# Editing a nanobody against ribonuclease VapC

The target, ribonuclease VapC from a Chloroflexota bacterium: MPVFLDTNIILRHLLRDDEEKAYRCKDFLSQLEQAKIKARTSDIVIHEVVFVLERTYRQPKAEIRDLLLPIILFPGLILPGKRQYARAFDLYVGKNISFADASNAALMERLNITEVVSYDLHFDRIEGLKRIEP

The starting binder, a 122-residue nanobody: QVQLQESGGGLVQAGGSLRLSCAASGNTANINFMGWYRQAPGKERELVAGINKFGSTNYADSVKGRFTISRDNAKNTVYLQMNSLKPEDTAVYYCAVTQRIPGPYPRLQTYWGQGTQVTVSS

Co-folded model of the target and the binder:
């Protein structure tokens, strides 16, 4: 039975703001990378990591992609639909939109959905999508 | 290795002001975030204010409007101007910097100062 990987394990590793915990978190994540163990996580955890890096630590979007995307793709990390995050990060960085909007746009592309019902004008920045109002 | 030298702490009466300074030396390439954290007895260390290399800032809600963070990139120094101090601001204040470490998958590295005591009396 896999364990659940929480936000702070990723953050301790990426920030190394507590060296002892950072080392232990790196070791755990390395086992996920090597597929020696399995852990499940959630989209909420991924989005929380992005929020902390962007809003609290003021990291540029491209740096966040470079830090986090490799971890998301670890073979031992179980997250349904995780392959979409490569495209989500491309949109997040390239279109300068929120990570939530980028993630939804990547999903829409995978599902061949080209129209979004929304009042959010940020969707107008995304090529291939038509924003409509109700 | 990055070394941090903090200064400016001390004892001040409520309503007073202090200015903290922290200078980074050593291998200071790619320092992309500098910040001030604090830790009161029995509490976890918390970010008080941070600033990236482009000047974008973040503040804890409890200090907004009273504290101002700034940095001098030429001196690799970060400052925290603390105004309208309250007894609940009493804590050890730590300077921290975050450096980007390149490689096959990049990461950050945080370096900490030794801490400086700020005590606000009523």
């Amino acid at each position: 039975m896999p364990v659940f990987l929480d936000t702070n394990i990723i953050l301790r590793h990426l920030l190394r703001d507590d060296e002892e915990k950072a080392y232990r978190c790196k070791d755990f994540l390395s086992q996920l990378e090597q597929a020696k163990i399995k852990a499940r996580t959630s989209d909420i955890v991924i989005h929380e990591v992005v929020f902390v890096l962007e809003r609290t630590y003021r990291q540029p979007k491209a740096e966040i992609r470079d830090l986090l995307l490799p971890i998301i793709l670890f073979p031992g990390l179980i997250l349904p639909g995780k392959r979409q995050y490569a495209r989500a990060f491309d949109l997040y960085v390239g279109k300068n939109i929120s990570f939530a909007d980028a993630s939804n746009a990547a999903l829409m592309e995978r599902l061949n959905i080209t129209e979004v019902v929304s009042y959010d004008l940020h969707f107008d920045r995304i090529e291939g999508l038509k924003r409509i109002e109700p | 290795q990055v070394q941090l030298q903090e200064s400016g702490g001390g004892l001040v009466q409520a309503g007073g002001s202090l200015r903290l300074s922290c200078a980074a030396s050593g291998n200071t390439a790619n320092i992309n975030f500098m910040g001030w954290y604090r830790q009161a007895p029995g509490k976890e260390r918390e970010l008080v204010a941070g600033i990236n290399k482009f000047g974008s800032t973040n503040y804890a809600d409890s200090v907004k409007g009273r504290f101002t963070i700034s940095r001098d990139n030429a001196k690799n120094t970060v400052y925290l101007q603390m105004n309208s101090l309250k007894p609940e601001d009493t804590a050890v204040y730590y300077c921290a910097v975050t450096q980007r470490i390149p490689g096959p998958y990049p990461r950050l590295q945080t370096y900490w100062g030794q801490g400086t005591q700020v005590t606000v009396s009523s």

The site spans the target's L14 to E19, Y57 to Q59, and helical residues including E33, E63, D66 and L67. The binder reaches it mainly through CDR3, helped by CDR1, CDR2 and the framework. Numbering is sequential along each chain, not by an antibody scheme.

Every structure here, and every verdict on binding, is computed rather than measured. Each round edits the baseline, the best design so far.

## 1. T110A

Would T110A hurt the binder's grip on the target? Yes, it is predicted to hurt badly.

In CDR3, T110 hydrogen-bonds to the target's L15 through both backbone and side chain, and rests against D17. Alanine yields no reliable pose, perhaps because it lacks the hydroxyl.

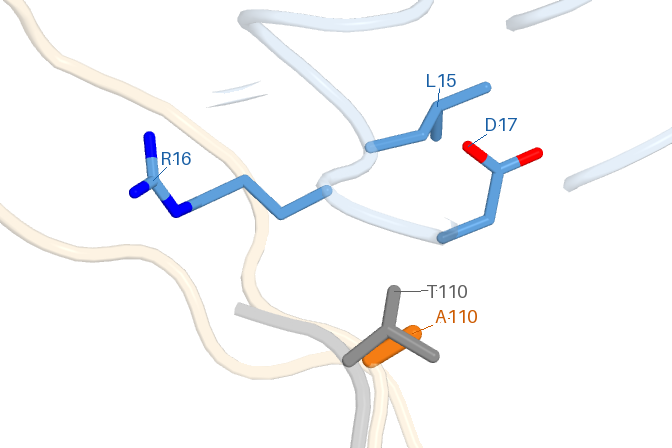
T110A beside the target's L15, R16 and D17, with the old side chain gray, the new one orange and target residues blue. The close-ups each come from a single predicted structure, whose polar contacts are dashed; the description keeps to bonds found in a majority of the models.

## 2. N58H

How does N58H change binding? It erodes predicted binding.

The binder's N58, in CDR2, only grazes the target's R55, T56 and R58. Histidine settles against T56, so the contacts do not explain the loss.

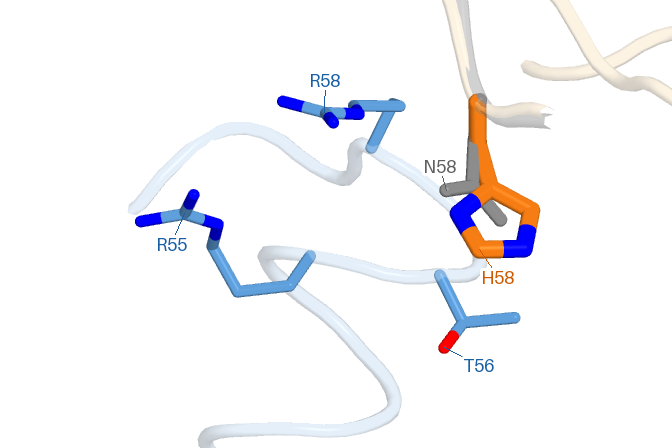
N58H near the target's R55, T56 and R58.

## 3. F33D

True or false: F33D would outperform the baseline. False, it is expected to fall far short.

The binder's F33, in CDR1, lies against the target's Y57. With aspartate, no convincing complex forms; a small, charged group is probably a poor partner for that ring.

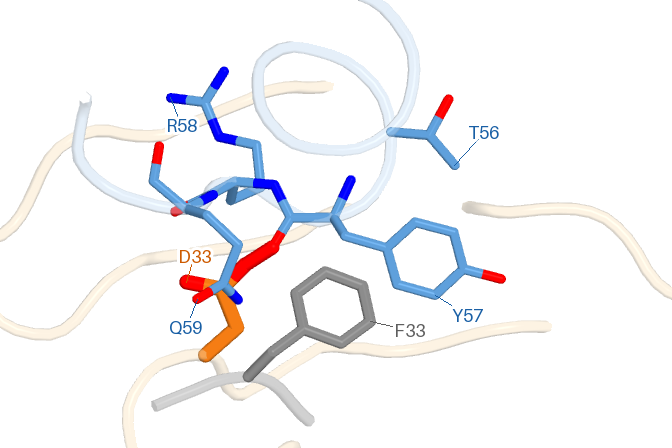
F33D with the target's T56, Y57, R58 and Q59.

## 4. Y105R, P106F and L108R

If Y105R, P106F and L108R were made together, would binding suffer? Yes, predicted binding suffers severely.

In the baseline's CDR3, Y105 hydrogen-bonds to the target's E33 and touches P70, P106 meets D66, and L108 nestles against L15 and L67. The variant's placement is uncertain. Putting a charge between leucines is a plausible cause, but no edit is isolated.

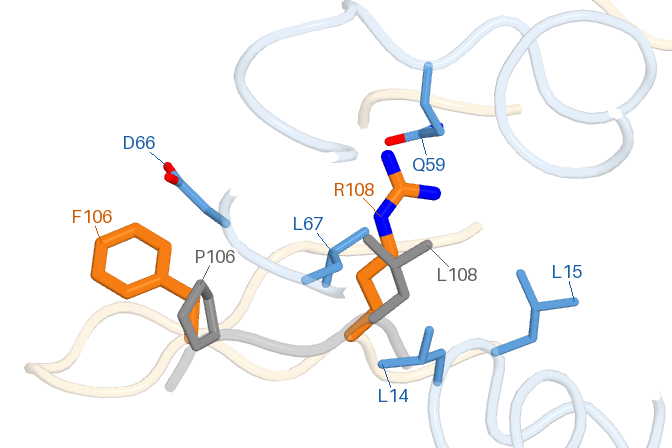
P106F and L108R, drawn on the baseline's pose, with the target's L14, L15, Q59, D66 and L67.

## 5. Q109H

Is Q109H affinity-enhancing, affinity-reducing or neutral? It is predicted to be strongly affinity-reducing.

Q109, in CDR3, hydrogen-bonds to the target's R16 and E19 and leans on R16. Histidine keeps all these contacts, leaving the drop unexplained.

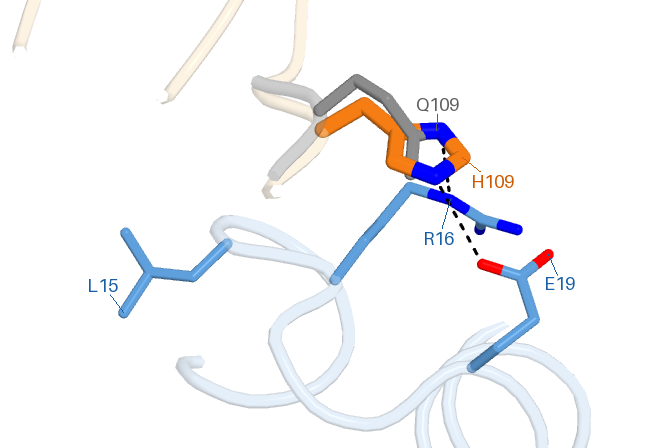
Q109H beside the target's L15, R16 and E19.

## 6. R100I, Y105N and L108I

Would R100I, Y105N and L108I together weaken the binder's hold? Yes, the predicted damage is large.

Isoleucine cannot make the salt bridges from the binder's R100 to the target's E63 and D66. Asparagine removes the ring at 105, and isoleucine reshapes the side chain facing the target's L15 and L67. No dependable pose emerges, and any of the three could be responsible.

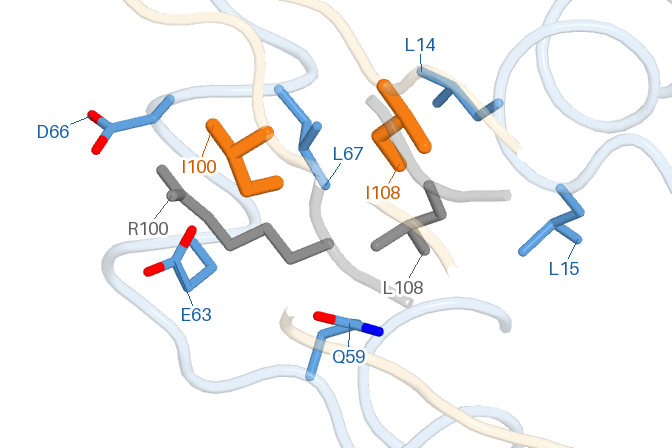
L108I and R100I with the target's L14, L15, Q59, E63, D66 and L67.

## 7. S56G

What does S56G do to binding? It weakens modelled binding.

Serine and glycine at this CDR2 position both just brush the target's R58, but the binder's neighbouring T57 loses its backbone hydrogen bond to that arginine. Glycine may loosen the loop.

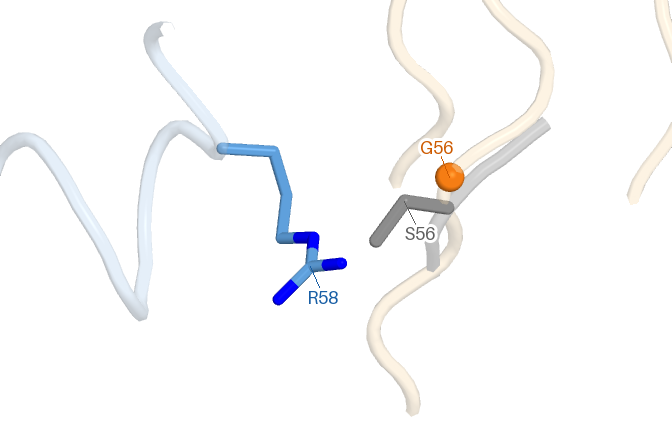
S56G near the target's R58.

## 8. N52D

True or false: N52D would beat the baseline. False, it is predicted to do much worse.

N52, in CDR2, lies against the target's R58 and hydrogen-bonds to its backbone. Despite offering an opposite charge to arginine, aspartate gives no trustworthy pose. The amide's ability to donate a hydrogen bond may be what matters.

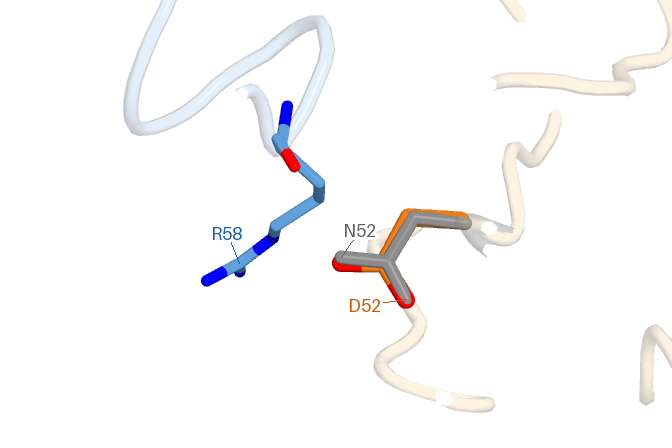
N52D, drawn on the baseline's pose, beside the target's R58.

## 9. Y105W

Would binding suffer with Y105W? No, it is predicted to improve.

Tryptophan keeps the hydrogen bond to the target's E33 and trades P70 for a broad patch: H13, K26, L29, S30, E33 and F74. The larger ring probably fills this surface better. The binder's T98 also gains contact with the target's Y57, and R107 with L14, while P106 leaves D66. Y105W joins the baseline.

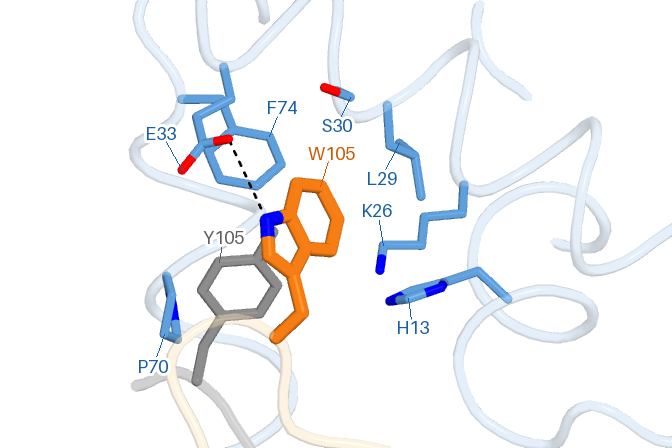
Y105W among the target's H13, K26, L29, S30, E33, P70 and F74.

## 10. N32E, S56T and T110S

Do N32E, S56T and T110S together enhance, reduce or preserve affinity? They sharply reduce predicted affinity.

Glutamate at 32, in CDR1, loses asparagine's hydrogen bond to the target's Q59. Threonine at 56 still touches the target's R58, and serine at 110 keeps the contacts with L15 and D17. The binder's W105 also loses its hydrogen bond to E33. The lost bonds may contribute, but no single edit can be blamed.

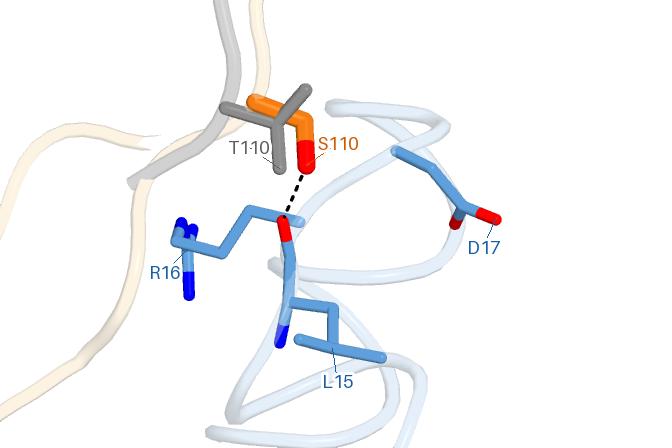
T110S beside the target's L15, R16 and D17.

## 11. T110Y

Would T110Y hurt how the binder sticks? Yes, it is expected to hurt greatly.

No credible pose remains. Tyrosine has a hydroxyl, but on a bulky ring that probably cannot fit where threonine meets the target's L15 and D17.

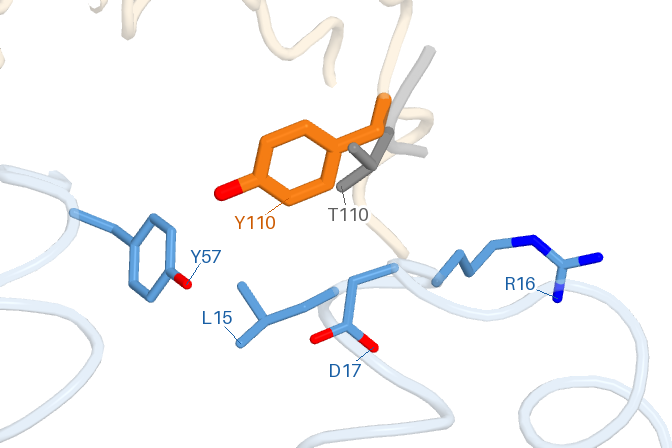
T110Y with the target's L15, R16, D17 and Y57.

## 12. F33S, R107Y and T110Y

How do F33S, R107Y and T110Y together change binding? They erode predicted binding severely.

Serine removes the ring facing the target's Y57, tyrosine replaces the arginine beside its L14 and R16, and the binder cannot be placed reliably. T110Y is very damaging alone, so this says little about the other two.

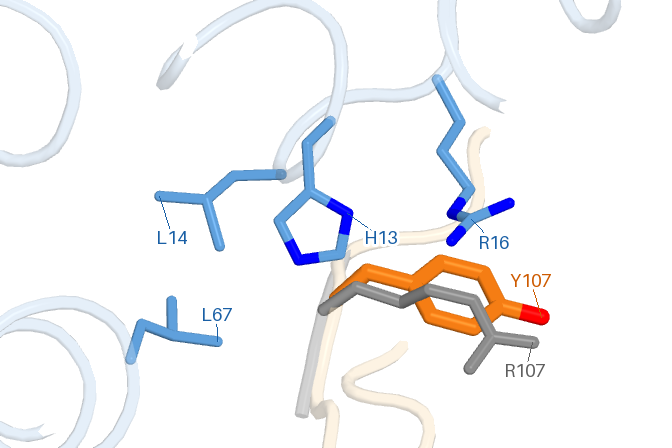
R107Y near the target's H13, L14, R16 and L67.

## 13. T110H

True or false: T110H would outdo the baseline. False, it is predicted to trail far behind.

Histidine also leaves the pose unresolved. With alanine and tyrosine, this suggests that the spot beside the target's L15 and D17 needs a side chain both compact and able to hydrogen-bond.

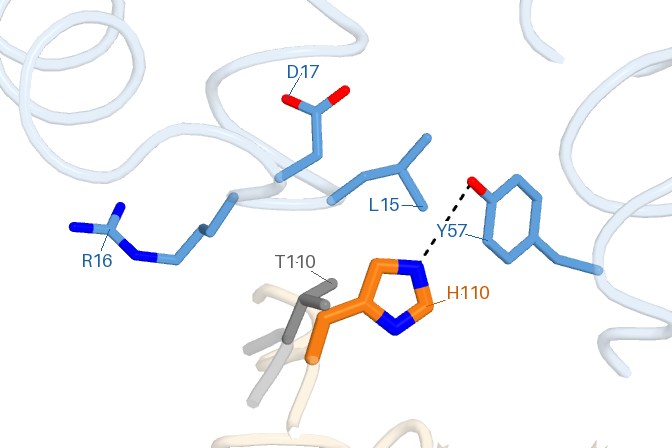
T110H with the target's L15, R16, D17 and Y57.

## 14. R107Y

If R107Y were made alone, would binding suffer? No, modelled binding improves.

R107, in CDR3, holds a positive charge close to the target's R16. Tyrosine keeps the packing on L14 and R16, presumably without the repulsion, and the binder's Q109 gains a hydrogen bond to R16's backbone. R107Y is carried forward.

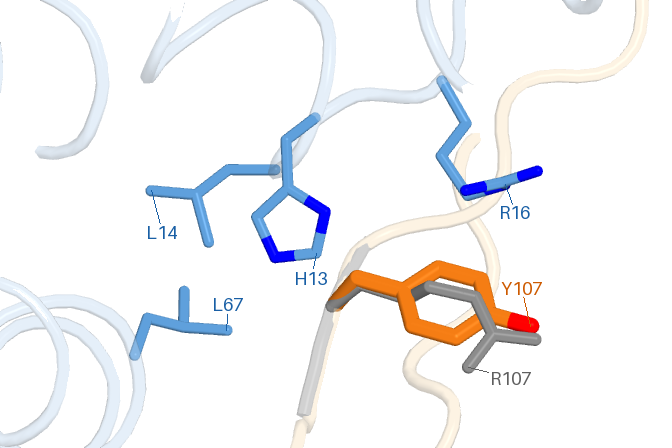
R107Y beside the target's H13, L14, R16 and L67.

## 15. T98L, P104R and P106L

Are T98L, P104R and P106L together affinity-enhancing, affinity-reducing or neutral? They are predicted to be affinity-enhancing.

All three lie in CDR3. L98 keeps the contact with the target's Y57. R104 forms a salt bridge with E33, where proline had no steady contact, and L106 touches D66 as well as L67.

The binder's S56 now packs against the target's R58, and its N58 hydrogen-bonds to the target's T56 backbone. Meanwhile the binder's N32 loses its bond to Q59, and R100 leaves L67. The three edits are kept, with credit shared.

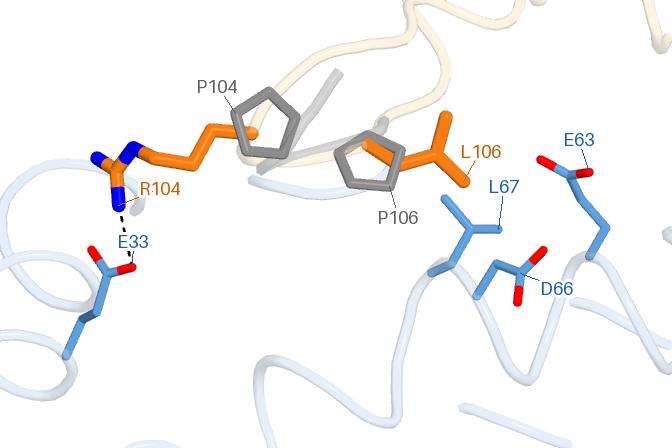
P106L and P104R with the target's E33, E63, D66 and L67.

## What this target wants

The best design combines T98L, P104R, W105 in place of tyrosine, P106L and R107Y. Its modelled interface is confident, and it is predicted to bind far better than the start.

Its sequence: QVQLQESGGGLVQAGGSLRLSCAASGNTANINFMGWYRQAPGKERELVAGINKFGSTNYADSVKGRFTISRDNAKNTVYLQMNSLKPEDTAVYYCAVLQRIPGRWLYLQTYWGQGTQVTVSS

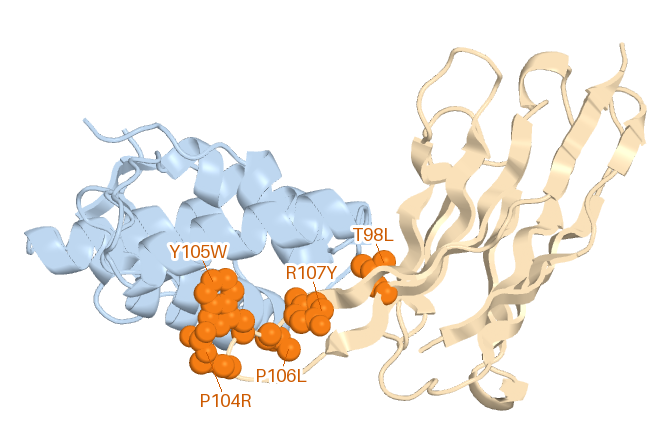
The final complex, with the target pale blue, the binder pale orange and side chains that differ from the start as orange spheres.

The predictions favor a CDR3 with tryptophan at 105 against the target's helical patch around L29 and E33, and an uncharged aromatic at 107 beside R16. They favor keeping the binder's Q109 and T110, which, with L108 and W112, hydrogen-bond along the target's L14 to E19. Arginines at 100 and 104 pair with the target's E63 and E33, and leucines at 98, 106 and 108 supply packing, though none of these five is tested alone.

Elsewhere, they favor the binder's F33 against the target's Y57, and N52, S56 and N58 along the target's T56 to R58. They disfavor aspartate at binder position 33 or 52, glycine at 56, histidine at 58 or 109, and alanine or a ring at 110.